Editing a nanobody against ATP synthase subunit epsilon

The target is F-type H+-transporting ATPase subunit epsilon from Eubacteriales: MKTFPLIISSPDGDLFRGDAGMLILRGTEGDLAIMAGHVPFVTAVVRSNCVVITDTDERKEGVIESGLLTVDADKTTVLTSALTWNK

The starting binder is a 120-residue nanobody: QVQLQESGGGLVQPGGSLRLSCAASGSTEGIDIMGWYRQDPGKGRELVALIDTEGNADYAGSVKGRFTISRDNAKNTVYLEMSSLKPEDTAVYYCNAQRFLAPNIIQMFWGQGTQVTVSS

Folding the sequences together gives this model.
């Protein structure tokens, strides 16, 4: 699986930082899957389940309260008020 | 908004056959991939089959040769013909549709699920 740099941050610090194969969350127009690529994209993130598939194929799942997803050529960034990882 | 409506689930004996259907409605322009996933209670969803607009299909190894996916682009409908059904095929089957907003950004839609139970 091709990977991309992913940063999920809150005012209290980073909630995830590393390479990911996939990011799943809900934007304003519905569920989205983000994979490695160069096409720029920006959306608001609504309260939803958030899934990260890591570079070691580990599935991390949690609830994201809100945020802003930005995809650019270098990395994917999610700025959020809160993300609570399950388990 | 895309809505997916599944039908065709039910109870069958081992060796039996079922045909699942899923019709997409709403803003259906640009749906690139349609297909099926399945889920046992307490387990994650697993891919069963996907099909693109040109009819190219991909199958999970566990169903190759027994299941056939097909698609009617004019009706925005995907079908799963299941034959030689086994007890391990028992699951909730979810219709899935994918619209590529970009090569790396996929909008995904899910149906409500339809139960398939294979038992004697």
């Amino acid at each position: 699986m091709k990977t991309f740099p992913l940063i999920i941050s809150s005012p209290d610090g980073d909630l995830f930082r590393g390479d990911a194969g996939m990011l799943i969350l809900r934007g304003t127009e519905g569920d989205l899957a983000i994979m490695a690529g160069h096409v720029p994209f920006v959306t608001a993130v609504v309260r939803s389940n958030c899934v990260v598939i890591t570079d070691t194929d580990e599935r991390k799942e949690g609830v994201i309260e809100s945020g802003l997803l930005t995809v650019d050529a270098d990395k994917t960034t999610v700025l959020t008020s809160a993300l609570t990882w399950n388990k | 908004q895309v809505q997916l409506q599944e039908s065709g689930g039910g109870l069958v004996q081992p060796g039996g056959s079922l045909r699942l259907s899923c019709a997409a409605s709403g803003s259906t322009e640009g749906i690139d991939i349609m297909g099926w996933y399945r889920q046992d209670p307490g387990k994650g969803r697993e891919l069963v089959a996907l099909i693109d607009t040109e009819g190219n299909a991909d199958y999970a190894g566990s169903v190759k040769g027994r299941f056939t996916i097909s698609r009617d682009n004019a009706k925005n409908t995907v079908y799963l013909e299941m034959s030689s059904l086994k007890p391990e095929d028992t699951a909730v089957y979810y219709c899935n549709a994918q619209r590529f907003l970009a090569p790396n950004i996929i909008q995904m839609f899910w149906g409500q699920g339809t139960q398939v139970t294979v038992s004697s």

The site combines target strand residues I24, D31 to I34, F41, R59 and V71 with loop residues E29, G30, M35 to G37, V39 and P40. The nanobody meets it through CDR3, its third binding loop, where the backbones of N104, I106 and M108 hydrogen-bond to those of target M35, A33 and D31, respectively. Numbering is sequential along each chain and follows no antibody scheme.

All structures and binding outcomes here are computed, and none is backed by experiment. Each mutant is made from, and compared with, the best design so far, called the current lead.

Mutant 1. The short version for Q107L: likely better binding. Binder Q107 hydrogen-bonds to the backbone of target E29, whereas leucine gives up that bond and rests against target E29, G30 and L32. Nonpolar packing seems to be worth more here than the polar contact. This mutant becomes the current lead.

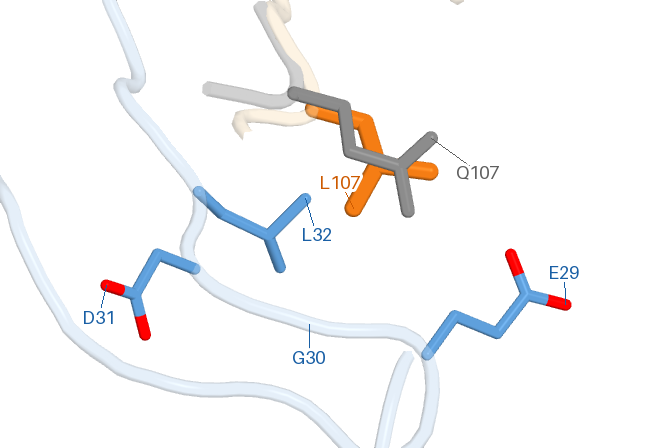
Q107L beside target E29, G30, D31 and L32, with the old side chain gray, the new one orange and target residues blue. Dashes in these pictures mark polar contacts in a single prediction; the text follows the consensus of the predictions, so the two can differ.

Mutant 2. For I106L, the predicted consequence is that binding holds. Either isomer makes the backbone hydrogen bond with target A33 and lies against target M35. Binder M108 picks up a contact with target D31, without evident benefit, and the current lead stays.

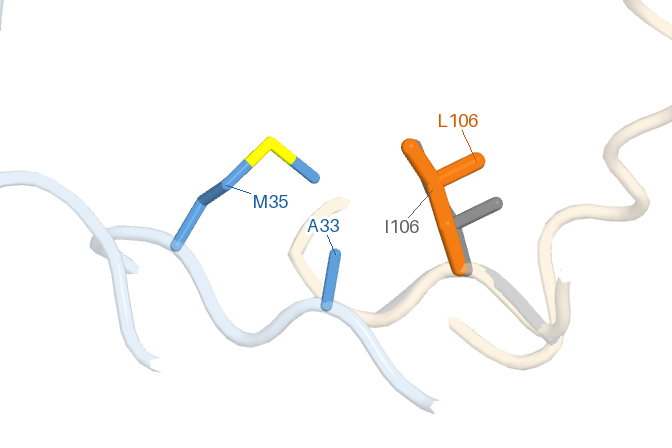
I106L with target A33 and M35.

Mutant 3. For the L107V mutant, the predicted strength of binding shrinks. Valine still touches target E29, G30 and L32, so the contacts alone do not explain the loss. Its shorter, beta-branched side chain may fill the space less well. Leucine stays.

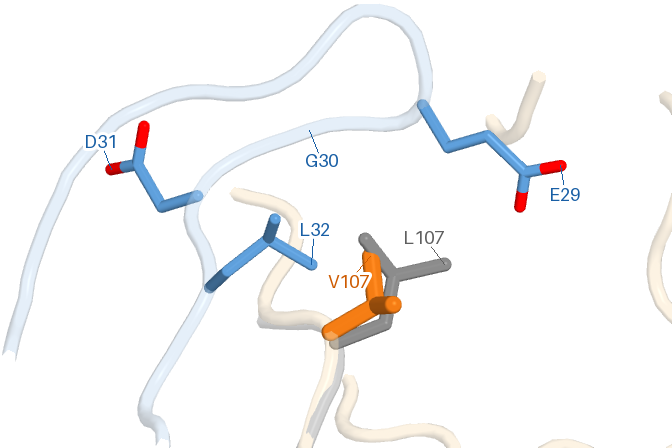
L107V with target E29, G30, D31 and L32.

Mutant 4. I105F is predicted to be strongly affinity-reducing. Binder I105 sits against target I34 and F41, while the mutant cannot be placed reliably on the target. Both side chains are hydrophobic, so the likely trouble is the size and shape of the ring.

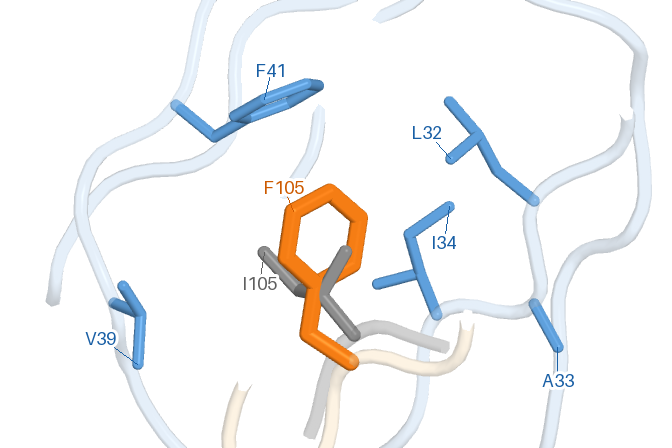
I105F among target L32, A33, I34, V39 and F41.

Mutant 5. With P103H+L107N, modelled binding weakens. In the current lead, P103 only grazes target M35 and V39, while L107 covers target E29, G30 and L32. The mutant's placement is uncertain. Losing either proline's rigidity or leucine's nonpolar surface could be responsible, and this pair cannot separate them.

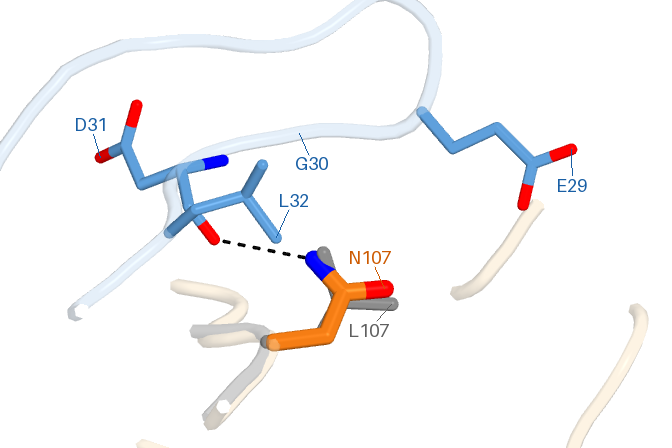
The L107N edit with target E29, G30, D31 and L32.

Mutant 6. The short version for N104M: likely much worse binding. Binder N104 hydrogen-bonds to the backbone of target M35 through both its backbone and its side chain, and nestles against target M35, A36 and G37. Methionine yields no dependable model of the complex, plausibly because it is longer and lacks the amide.

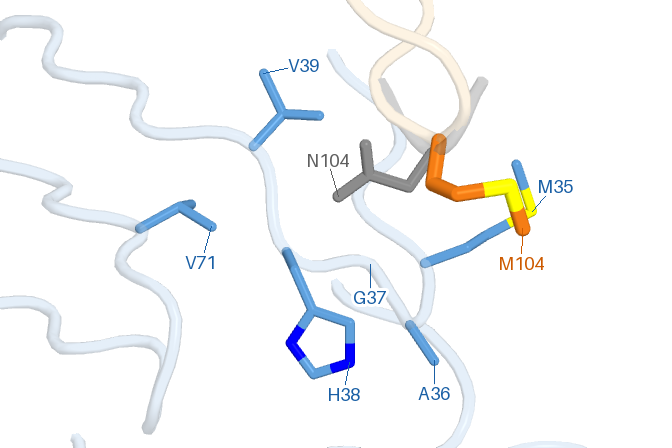
N104M with target M35 to V39 and V71.

Mutant 7. For L107F, the computed consequence is that binding worsens. Leucine's fit against target E29, G30 and L32 gives way to an uncertain arrangement. Taken with the valine result, this suggests that hydrophobicity is not enough at binder position 107, and that shape matters too.

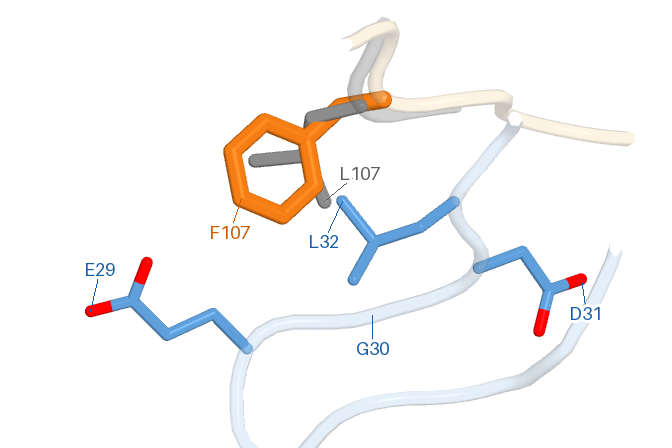
L107F with target E29, G30, D31 and L32.

Mutant 8. For the N104R mutant, the expected strength of binding shrinks sharply. No trustworthy placement emerges to replace asparagine's contacts with target M35 to G37. Arginine can donate hydrogen bonds, but is probably too long to make them where the compact amide does.

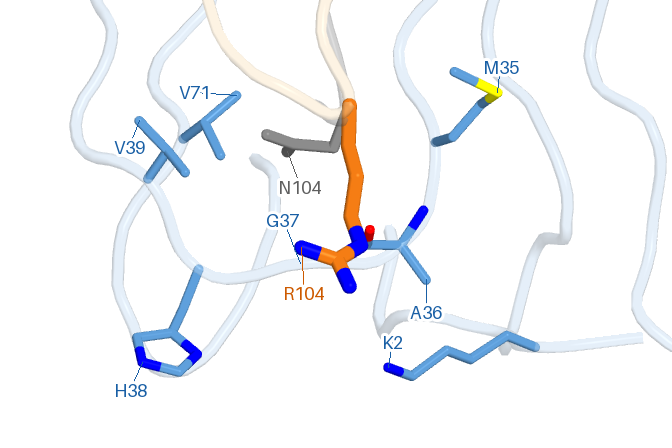
N104R with target K2, M35 to V39 and V71.

Mutant 9. A102Q+M108R is predicted to be affinity-enhancing. Binder A102 touches only target V39; glutamine also reaches target F41 and hydrogen-bonds to the backbone of target P40. Binder R108 keeps methionine's backbone bond with target D31, adds a salt bridge to it, and lies against target I24 and D31. Meanwhile, binder I105 loses touch with target I34. Both longer side chains find plausible partners, so neither gets sole credit. The pair is carried forward as the current lead.

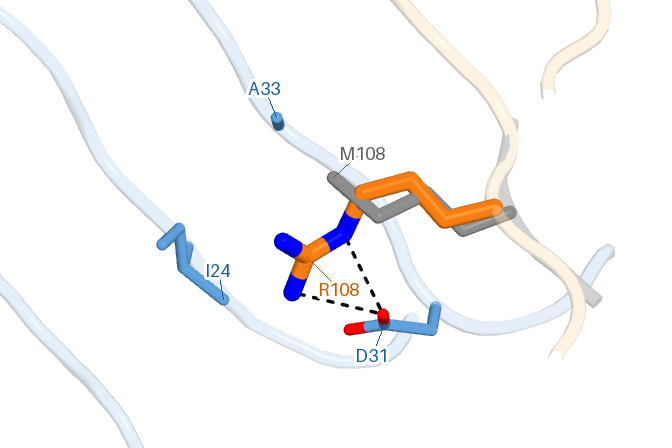
The M108R edit with target I24, D31 and A33.

Mutant 10. With F100Y+I106L, predicted binding improves. Binder F100 has no consistent target contact, and tyrosine only brushes target M35. Binder L106 preserves isoleucine's contacts with target A33 and M35, while binder L101 shifts from target F41 to target E29. I106L alone is neutral in mutant 2, which hints at a role for tyrosine, but the background differs and the contacts offer no clear explanation. Both edits enter the current lead.

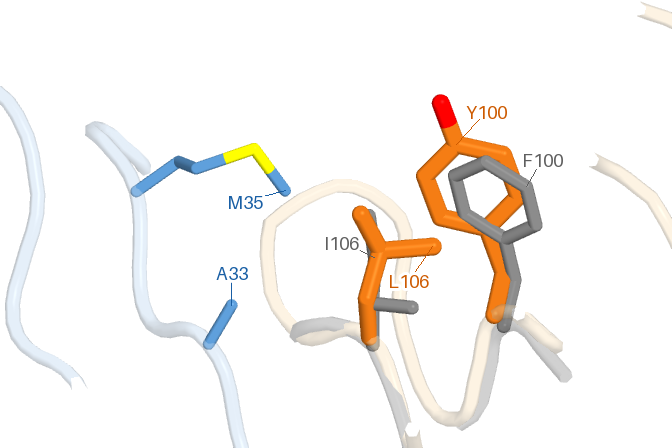
F100Y+I106L with target A33 and M35.

Mutant 11. The short version for E29D: likely no change in binding. This E29 is the binder's own, in CDR1. Neither it nor the shorter aspartate, which keeps the negative charge, engages the target steadily. The edit is not kept.

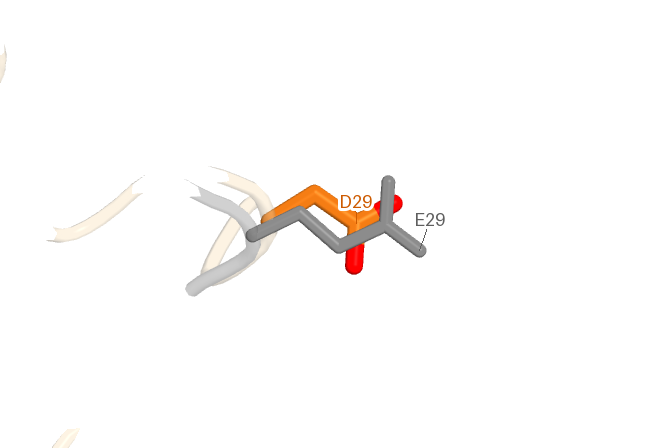
Binder E29D, with no target residue near enough to draw.

Mutant 12. For M34L+N56S, the modelled consequence is that binding holds. Binder positions 34, in CDR1, and 56, in CDR2, make no lasting contact with the target before or after, which probably explains the tolerance. The current lead is unchanged.

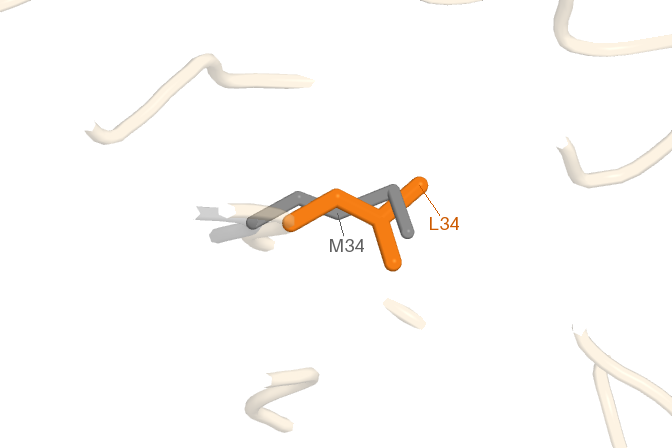
The binder's M34L edit, with no target residue in drawing range.

Mutant 13. For the E54D mutant, the predicted strength of binding persists. Shortening this acidic side chain in the binder's CDR2 neither makes nor breaks a stable target contact, and the edit is left behind.

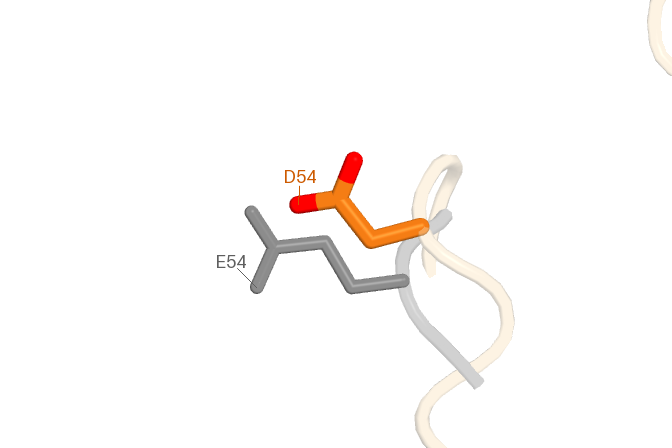
Binder E54D, with no target residue close enough to show.

Mutant 14. L101D is computed to be severely affinity-reducing. Binder L101 leans on target E29, and with aspartate the complex has no reliable arrangement. Placing a carboxylate near a glutamate may cause repulsion, besides removing nonpolar surface.

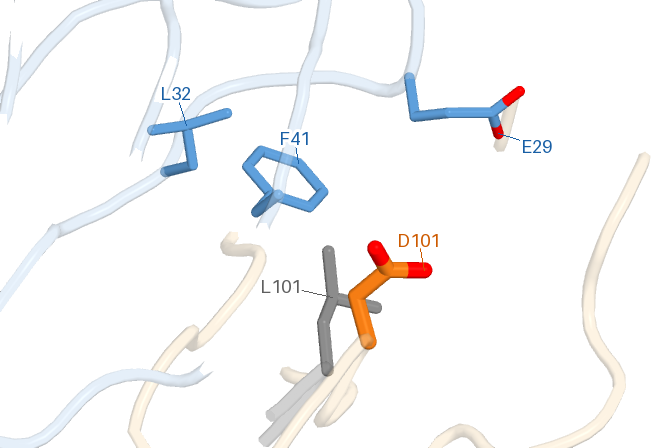
L101D with target E29, L32 and F41.

Mutant 15. With N104L+L107D, predicted binding weakens greatly. The binder loses the amide that bonds to the backbone of target M35 and the leucine that covers target E29, G30 and L32, and its position becomes uncertain. Either edit could be costly, since both positions are sensitive in earlier mutants.

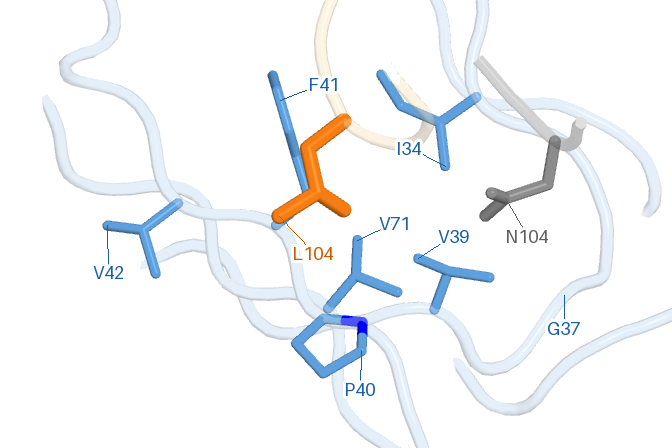
The N104L edit, laid onto the earlier design's pose, with target I34, G37, V39 to V42 and V71.

Mutant 16. The short version for A57T: binding is likely unchanged. Neither side chain at this CDR2 position holds a contact with the target. Binder L101 regains target F41, with no apparent advantage, so the current lead stands.

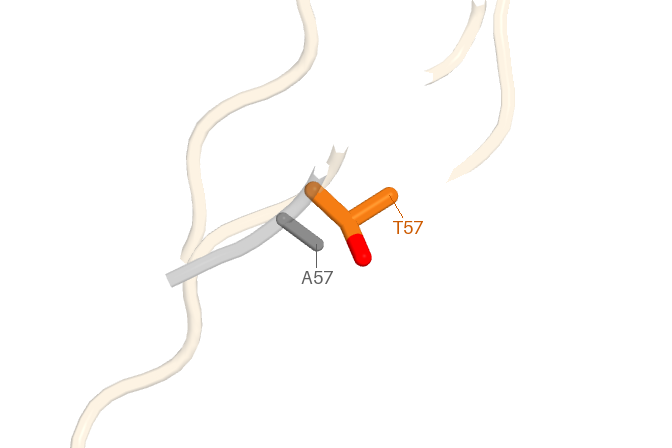
Binder A57T, with no target residue near enough to draw.

Mutant 17. For M34L+A57T, the expected consequence is that binding holds. Neither binder position steadily touches the target, and binder L101 again picks up target F41. Combining edits from two neutral mutants brings no gain, and neither is kept.

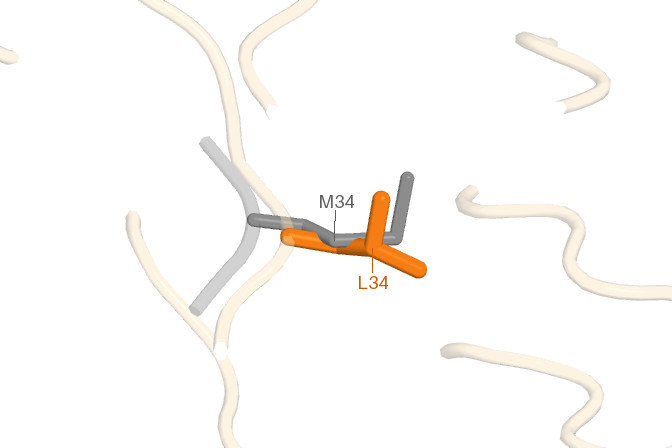
The binder's M34L edit, with no target residue close enough to show.

Mutant 18. For the N104D mutant, the computed strength of binding shrinks. Aspartate keeps the backbone pairing with target M35 and the contact with target G37, but loses the side-chain hydrogen bond and the contact with target A36. Binder L101 also leaves target E29. Aspartate resembles asparagine in shape but is charged and lacks its side-chain donor, which may explain a clear loss that is still milder than with methionine or arginine.

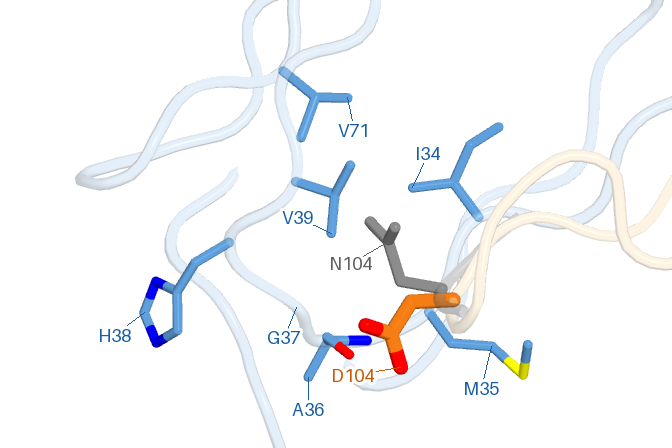
N104D with target I34 to V39 and V71.

Mutant 19. L106R+L107V is predicted to be strongly affinity-reducing. Binder R106 retains the contacts with target A33 and M35, but V107 keeps only target L32, losing E29 and G30. New contacts from binder L101 to target F41 and binder I105 to target I34 do not compensate. Valine alone does less harm in mutant 3, so arginine may add to the damage, although the backgrounds differ.

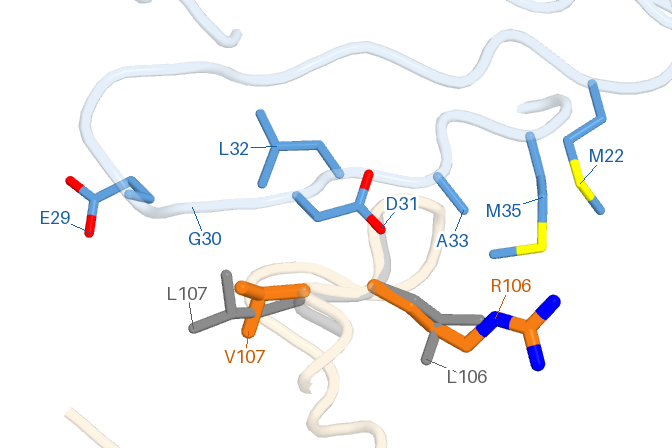
L106R+L107V with target M22, E29 to A33 and M35.

The best design overall is mutant 10, which carries F100Y+A102Q+I106L+Q107L+M108R. It is predicted to bind far better than the starting nanobody, with moderate confidence in the modelled interface.

Its sequence is: QVQLQESGGGLVQPGGSLRLSCAASGSTEGIDIMGWYRQDPGKGRELVALIDTEGNADYAGSVKGRFTISRDNAKNTVYLEMSSLKPEDTAVYYCNAQRYLQPNILLRFWGQGTQVTVSS

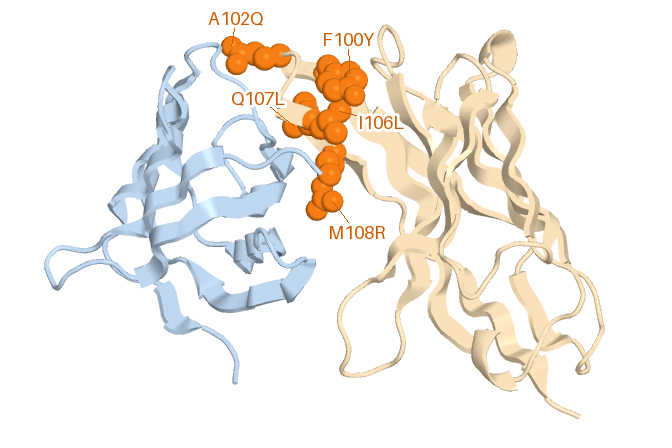
The final complex, with the target pale blue, the binder pale orange and side chains that differ from the start as orange spheres.

For this target, the predictions favor a CDR3 that pairs like an extra strand with the backbone of target D31, A33 and M35, using binder positions 108, 106 and 104. At binder 104 they favor asparagine, whose short amide also bonds to the target backbone. At 107 they prefer leucine, lying over target E29, G30 and L32, to glutamine, valine or phenylalanine. Isoleucine suits binder 105 beside target F41, leucine suits 101 beside target E29, and either serves at 106 against target M35.

Around this core, the predictions favor binder Q102 and R108, tested only together: glutamine reaches target V39 and F41, and arginine complements the charge of target D31. In the final model, binder framework residue W110 also hydrogen-bonds to target D31, while the glutamine's bond to target P40 is no longer seen. Binder Y100 is favored alongside L106, for unclear reasons.

The predictions argue against replacing binder N104, putting phenylalanine at 105 or 107, shortening L107, or placing aspartate at 101. The mild edits tried in CDR1 and CDR2 leave predicted binding about the same, so the place to work is the fit of CDR3's side chains around an intact backbone pairing.